The target is a VRR-NUC domain-containing protein from Cytophagales.

Target sequence: MNALQHLNALADQRKAERSPNFPAKLIPKSKYNDRDANGLTTAIIACIELHGGYAVRINTQGQYNEKLGRWTKSQTRKGTADVHAVLNGQHLSIEVKVSKDRLSDDQRKTAYLVEKAGGRYYVARDFEAFWQWFTAQFLIKSSAYSSCA

Starting minibinder: NELEKLKELLLEELEKSPIPDFKELVKAIKKAGLSDKKLKKVAKIIFNEDEKGEKEAVEKIKEILQ

Modelled complex:
Amino acid sequence: MNALQHLNALADQRKAERSPNFPAKLIPKSKYNDRDANGLTTAIIACIELHGGYAVRINTQGQYNEKLGRWTKSQTRKGTADVHAVLNGQHLSIEVKVSKDRLSDDQRKTAYLVEKAGGRYYVARDFEAFWQWFTAQFLIKSSAYSSCA
Amino acid sequence: NELEKLKELLLEELEKSPIPDFKELVKAIKKAGLSDKKLKKVAKIIFNEDEKGEKEAVEKIKEILQ
Repeated sequence: MNALQHLNALADQRKAERSPNFPAKLIPKSKYNDRDANGLTTAIIACIELHGGYAVRINTQGQYNEKLGRWTKSQTRKGTADVHAVLNGQHLSIEVKVSKDRLSDDQRKTAYLVEKAGGRYYVARDFEAFWQWFTAQFLIKSSAYSSCA
Repeated sequence: NELEKLKELLLEELEKSPIPDFKELVKAIKKAGLSDKKLKKVAKIIFNEDEKGEKEAVEKIKEILQ
């Protein structure tokens, strides 16, 4: 079972546990994917949350302002990762790079500062690689699973 | 009566949610005539908890209930 299949199974198990009286056939099955940056980001956040963590998508790109008729910059610090999370007291900064793009200078500086401060910085290019890294950090002994999850 | 049973279960799921805006939907769902198709759409939104805000989910459900 590949990493995305495992994620879908965990998510579906959690839905069933949350709603035991709801007809299981009517609960939609999870279909996480990593075909683009949005899909990968969504899968990563779901993975962290299913393991008892807190995760949030960070708008690093700014947005179009219709009243001004132009793009406005994000208010985040340059180089901020696409996802910020806490799991078992550990800060995680996860940059989503589904393409072969290199980290910017600001992103490389952010990675250094996050790690120096005791956080973990990870560049996720696909979900399989993220899953291998994630399990090595947090689930290497699955019997020691956090009570928070 | 099967449809009404499913509607009742869906209302229970909304009332369990800690999300305050979902509670306002209980009134709208009781009021709306719901087909099997509409109930399945609402269930997809309720059970598909992505990181997006609850207000988007509430607005999508309101659109389905029109």

All structures and binding changes here are predicted by computer, and none is measured in an experiment.

What happens when the starting binder takes E13K/K16R/F47M? Predicted affinity is lower, so the starting design remains the parent, the best design so far. In its first helix, E13 hydrogen bonds to target S19 and K16 to the backbone of target R18. F47, in the third helix, lies against target K15, S19, F22, I27 and P28. The variant has no reliable bound structure, so its contacts are unknown. Replacing a flat ring with flexible methionine may contribute, as may reversing the charge at 13.

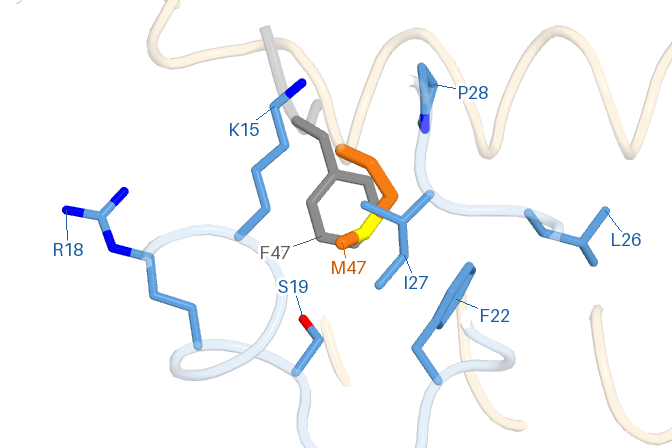
F47M near target K15, S19, F22, I27 and P28, with the old side chain gray, the new one orange and target residues blue. Only one of the repeated predictions is pictured each time, with dashes for its possible hydrogen bonds; the discussion ignores those that don't recur across predictions.

How does L6E/L9E, in the first helix, fare? It is computed to be unfavorable, and the parent stays. Both leucines cover target F22 and P23, with L6 also reaching target L26 and L9 target N21. The variant cannot be placed with confidence, plausibly because charged glutamates give up water only at a cost and make poor partners for this largely nonpolar patch.

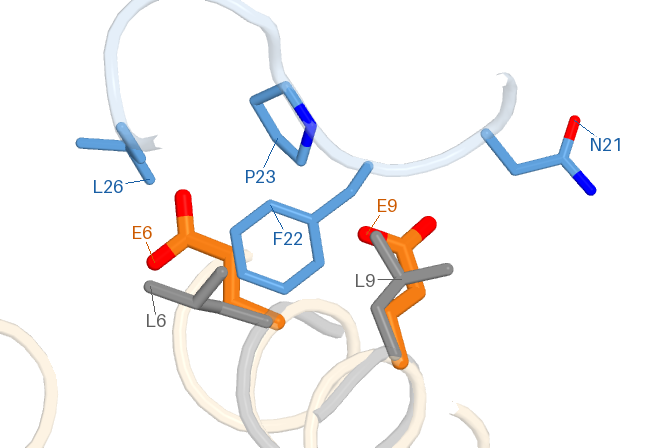
L6E/L9E near target N21, F22, P23 and L26, with the variant laid onto the parent's pose.

What about E13H/E51M? This pair is expected to reduce affinity and is dropped. It replaces the glutamate bonded to target S19 and a third-helix glutamate that touches target I45 and forms a salt bridge with target R57. Methionine cannot keep that charge pairing, but with no dependable pose the two effects cannot be separated.

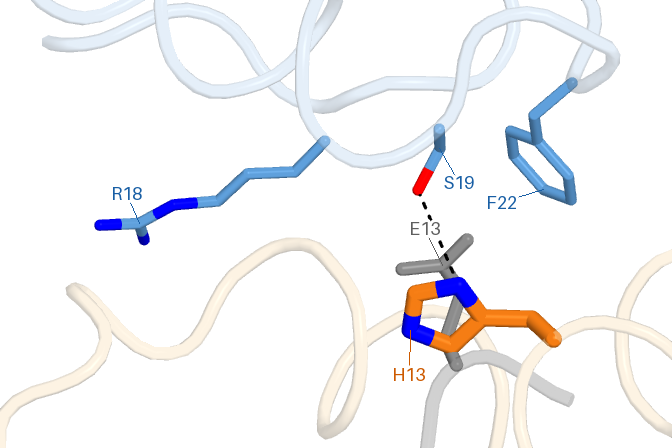
E13H near target R18, S19 and F22.

What does A43F/E49A/G53V do? Predicted affinity is again lower, leaving the parent unchanged. In the third helix, small A43 sits against target F22 and binder E49 forms a salt bridge with target R18, while G53, in a loop, makes no lasting contact. The variant's binding mode is uncertain. Phenylalanine may crowd F22, alanine removes a charge, and valine may restrict the loop.

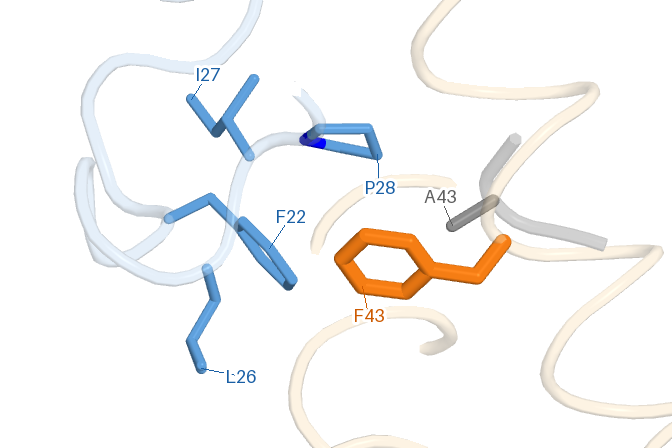
A43F near target F22, L26, I27 and P28.

And L3N/N48L, in the first and third helices? Predicted affinity is much higher, and this variant becomes the parent. Position 3 has no stable contact before or after. N48 has none either, but L48 rests on target P28, so a nonpolar side chain meeting the proline ring is the likelier source of the gain, though it is not tested alone. Binder E13 adds contact with target F22, and E51 now touches target S30 and hydrogen bonds to the backbone of target K31. The salt bridges to target R18 and R57 disappear, as does L6's contact with target P23, so those appear dispensable.

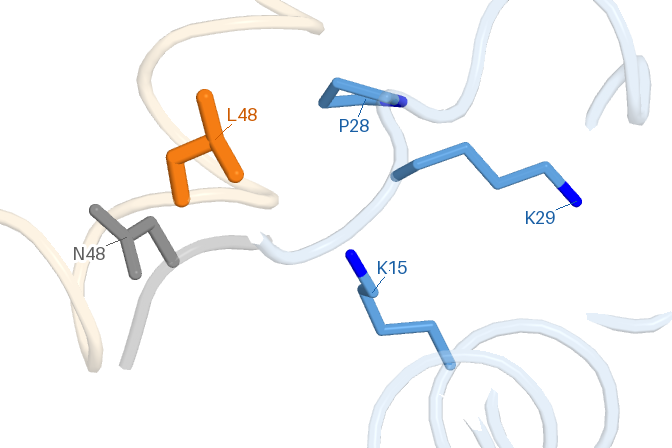
N48L near target K15, P28 and K29.

What follows from K16L/L48I? It is computed to be strongly unfavorable and is set aside. L16 loses the hydrogen bond to the backbone of target R18, and I48 no longer engages target P28. The binder shifts: K44 also leaves P28, and E51 loses its packing on target S30 and its bond to target K31. New polar contacts with target K15, S30 and N38 do not compensate. Isoleucine branches closer to the backbone than leucine and may fit P28 poorly, although the change at 16 could matter as much.

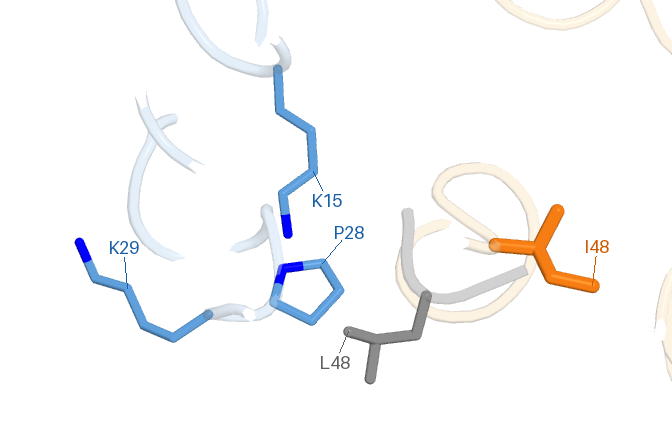
L48I near target K15, P28 and K29.

How does the parent respond to L9E/K40E/F47L? A large drop in affinity is predicted, so the swaps are discarded. L9 lies on target N21 and F22, third-helix K40 on target L26, and F47 on the patch around target F22 and I27. No trustworthy complex emerges. The new acids may suit these surfaces badly, and leucine offers less area than the ring it replaces.

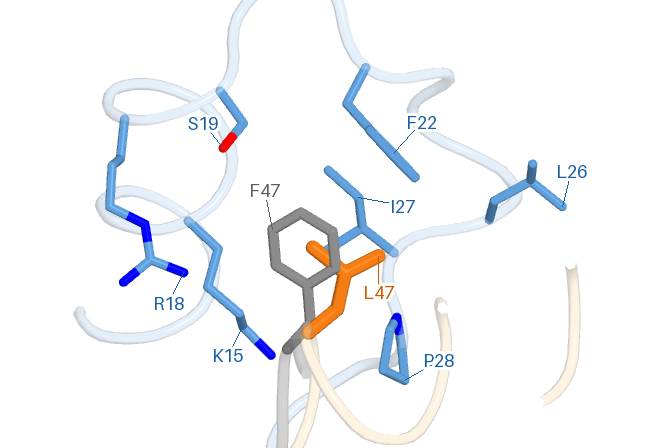
F47L near target K15, S19, F22, I27 and P28, with the variant laid onto the parent's pose.

What comes of L6V/F47D/E51F? These swaps are expected to reduce affinity sharply, and none is kept. The pose is unresolved, so only the parent offers clues. Valine shortens the side chain that reaches target F22 and L26, and aspartate puts a charge in F47's largely nonpolar site. Phenylalanine at 51 might still touch target S30 to Y32, but its side chain cannot hydrogen bond to the K31 backbone.

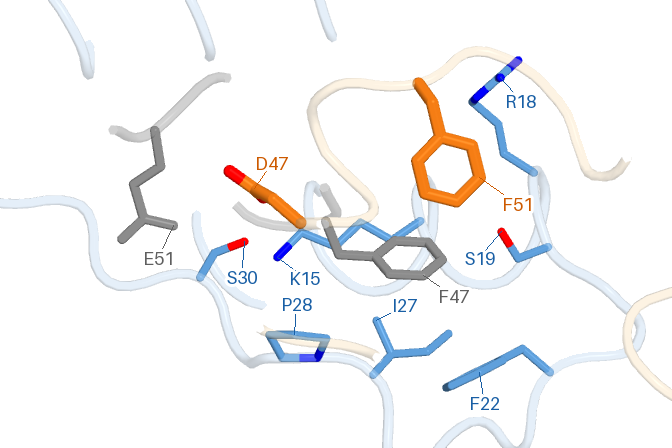
F47D/E51F near target K15, F22, I27, P28 and S30.

What is the effect of P20K/D21E/K52M, in the second and third helices? It is computed to be favorable, and this variant is the new parent. None of these positions touches the target consistently before or after, and E51 even loses its packing against target K31. The contacts do not explain the gain, though an effect on the binder's own fold is possible.

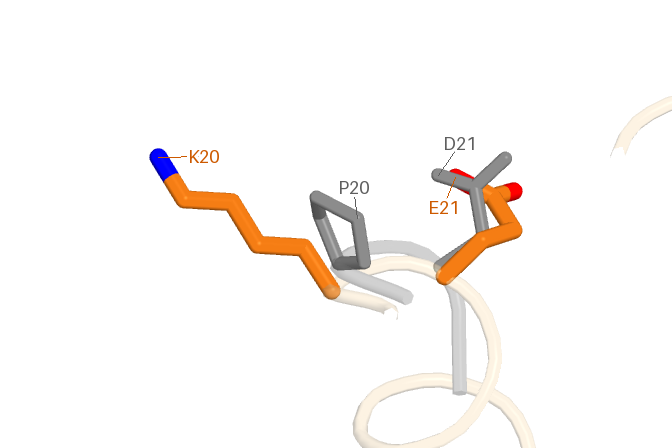
P20K/D21E, with no target residue close enough to be drawn.

Where does E13T/D50E lead? Predicted affinity is lower, and the parent is retained. Third-helix D50 only grazes target Y32 and T42, whereas the longer E50 forms a salt bridge with target R18. However, T13 loses the hydrogen bond to target S19 and only brushes target F22, and binder K16 loses its bond to the R18 backbone. These losses seem to outweigh the new charge pair.

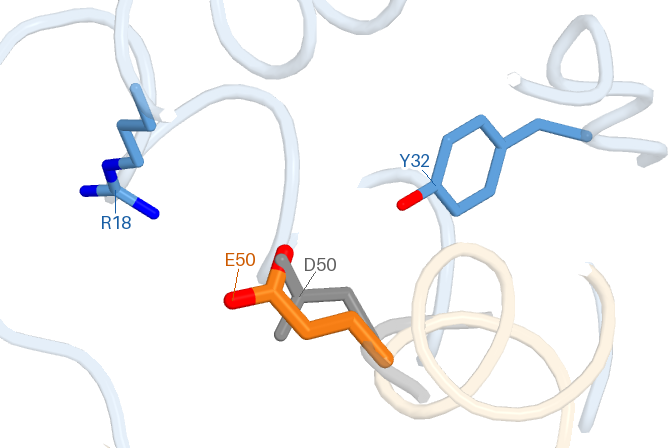
D50E near target R18 and Y32.

What about L9E/L48F/K55A? The combination is computed to be highly unfavorable and is not carried forward. F48 touches target K15, F22 and I27 as well as P28. E9 trades packing on target F22 and P23 for hydrogen bonds to target S19 and N21, while position 55, in the fourth helix, stays out of contact. The binder moves, and although E13 gains a salt bridge with target R18, it loses target S19. L6 also leaves target L26, and L10 leaves target F22. The new contacts apparently cannot replace the first helix's nonpolar fit.

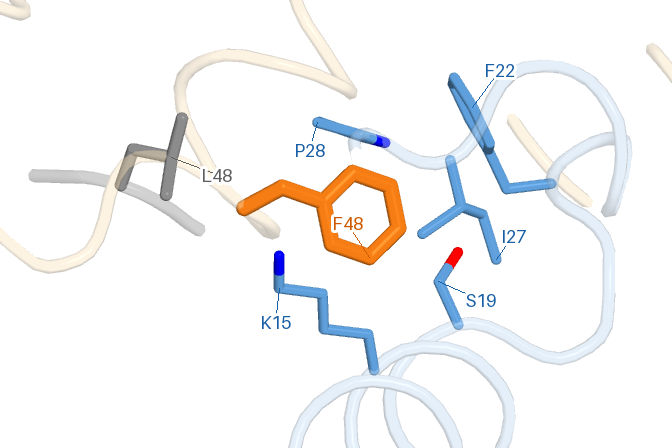
L48F near target K15, F22, I27 and P28, with the old binder laid onto the new pose.

How does A43P/F47W turn out? Predicted affinity is far lower, so the parent stands. Both third-helix positions meet target F22 in the parent, and the variant has no convincing pose. Proline tends to disrupt a helix, and tryptophan may be too bulky for F47's site. Either could be responsible.

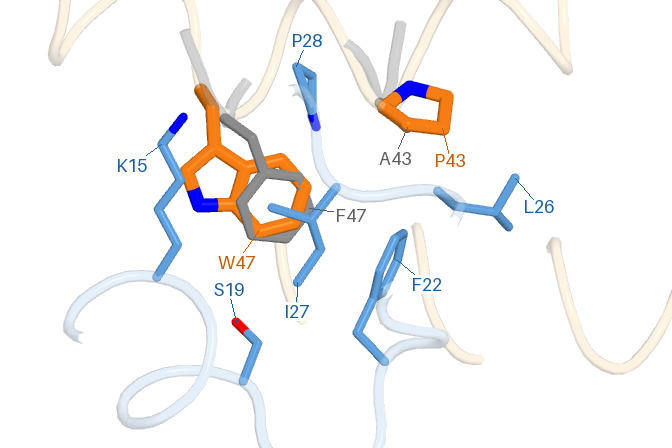
A43P/F47W near target F22, L26, I27 and P28.

What happens with L9R/L10I/D50M? It is expected to reduce affinity greatly and is left behind. R9 still touches target N21 and F22 and adds a hydrogen bond to the N21 backbone, but no longer packs on target P23. I10 keeps L10's contact with F22, M50 meets target A46, and binder E51 loses a hydrogen bond to target S30. A charge at 9 may again be costly, but these modest contact changes do not fully account for so large a drop.

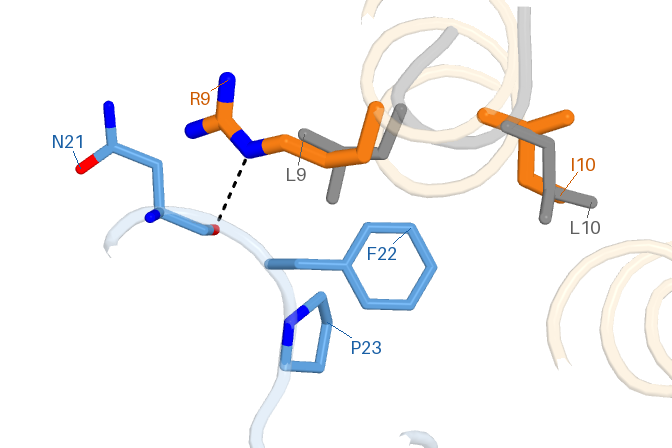
L9R/L10I near target N21, F22 and P23.

And V42I/I46V/E54P, in the third and fourth helices? This set is expected to enhance affinity and becomes the parent. Neither the old nor the new residues make lasting target contacts, and L10's packing on target F22 fades to a light touch. The interface offers no explanation, though the swaps might adjust how the binder's helices sit together.

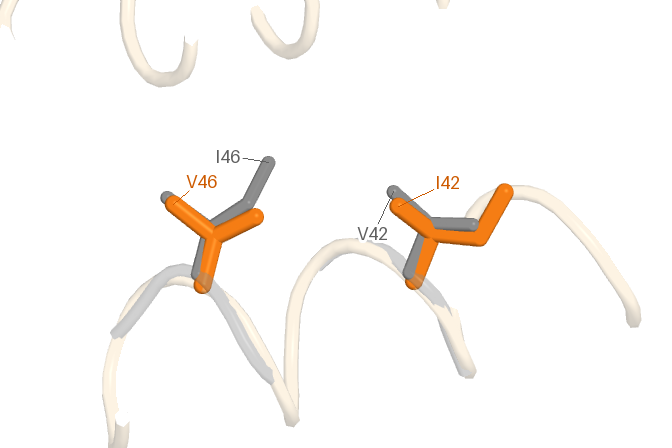
V42I/I46V, with no target residue close enough to be drawn.

What does L10W/F47H/D50N bring? Predicted affinity falls steeply, and the parent is kept. Asparagine removes binder D50's negative charge near target E49, which could help in principle. But tryptophan adds bulk beside target F22, and histidine puts a smaller, more polar ring in F47's site. Without a reliable pose, their separate effects remain unknown.

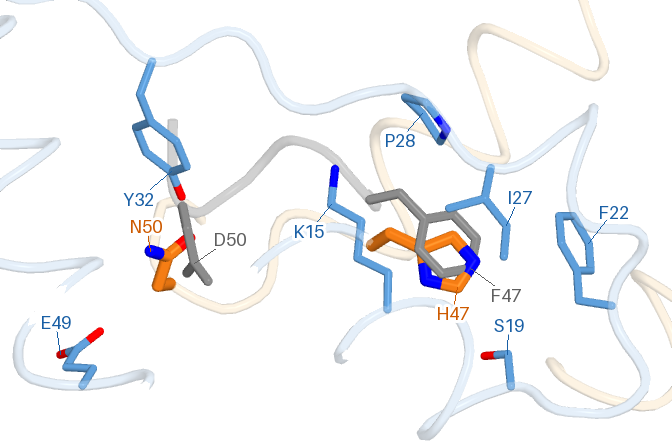
F47H/D50N near target F22, I27, P28, Y32 and E49.

How does L9E/F47Y compare with the parent? It is computed to be very unfavorable and is not adopted. L9 and F47 both contact target F22 in the parent, and the variant's placement is uncertain. Tyrosine adds only a hydroxyl, which may lack room or a partner here. However, every variant containing L9E does worse, so tyrosine cannot be singled out.

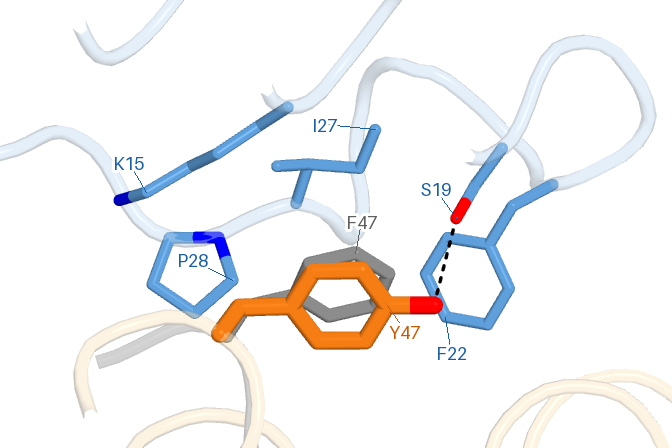
F47Y near target K15, S19, F22, I27 and P28.

The best design overall combines L3N/N48L, P20K/D21E/K52M and V42I/I46V/E54P. Its interface is modelled with confidence, and its predicted affinity is much higher than that of the starting design.

Final sequence: NENEKLKELLLEELEKSPIKEFKELVKAIKKAGLSDKKLKKIAKIVFLEDEMGPKEAVEKIKEILQ

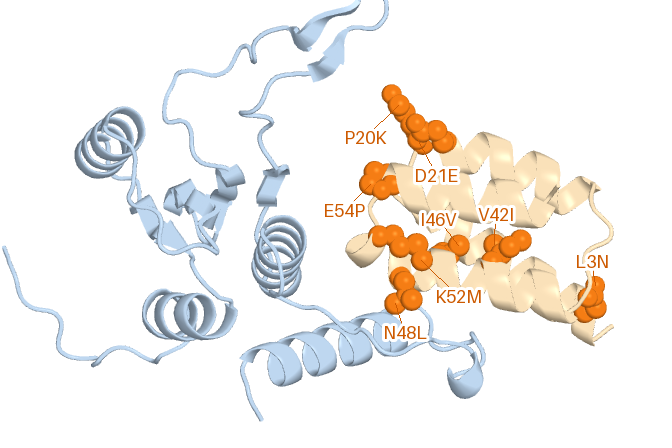
The whole final complex, with the target pale blue, the binder pale orange and side chains that differ from the start as orange spheres.

The predictions favor a binder that covers the target's nonpolar stretch at F22, L26, I27 and P28. That means leucines at binder positions 6 and 9, a small alanine at 43, phenylalanine at 47 and leucine at 48, with the long hydrocarbon stems of K40 and K44 lying on target L26 and P28. Around this core, they favor side chains that can hydrogen bond: binder E13 to target S19, K16 to the target R18 backbone, and E51 to target S30 and the K31 backbone.

They disfavor charge at 6 or 9, every tested replacement of E13 or F47, bulk or proline at 43, and isoleucine or phenylalanine at 48. Each of these comes with other swaps, so the evidence is a pattern rather than proof for any one residue. New salt bridges do not make up for lost contacts in these models, while positions away from the interface are worth varying once the core is in place.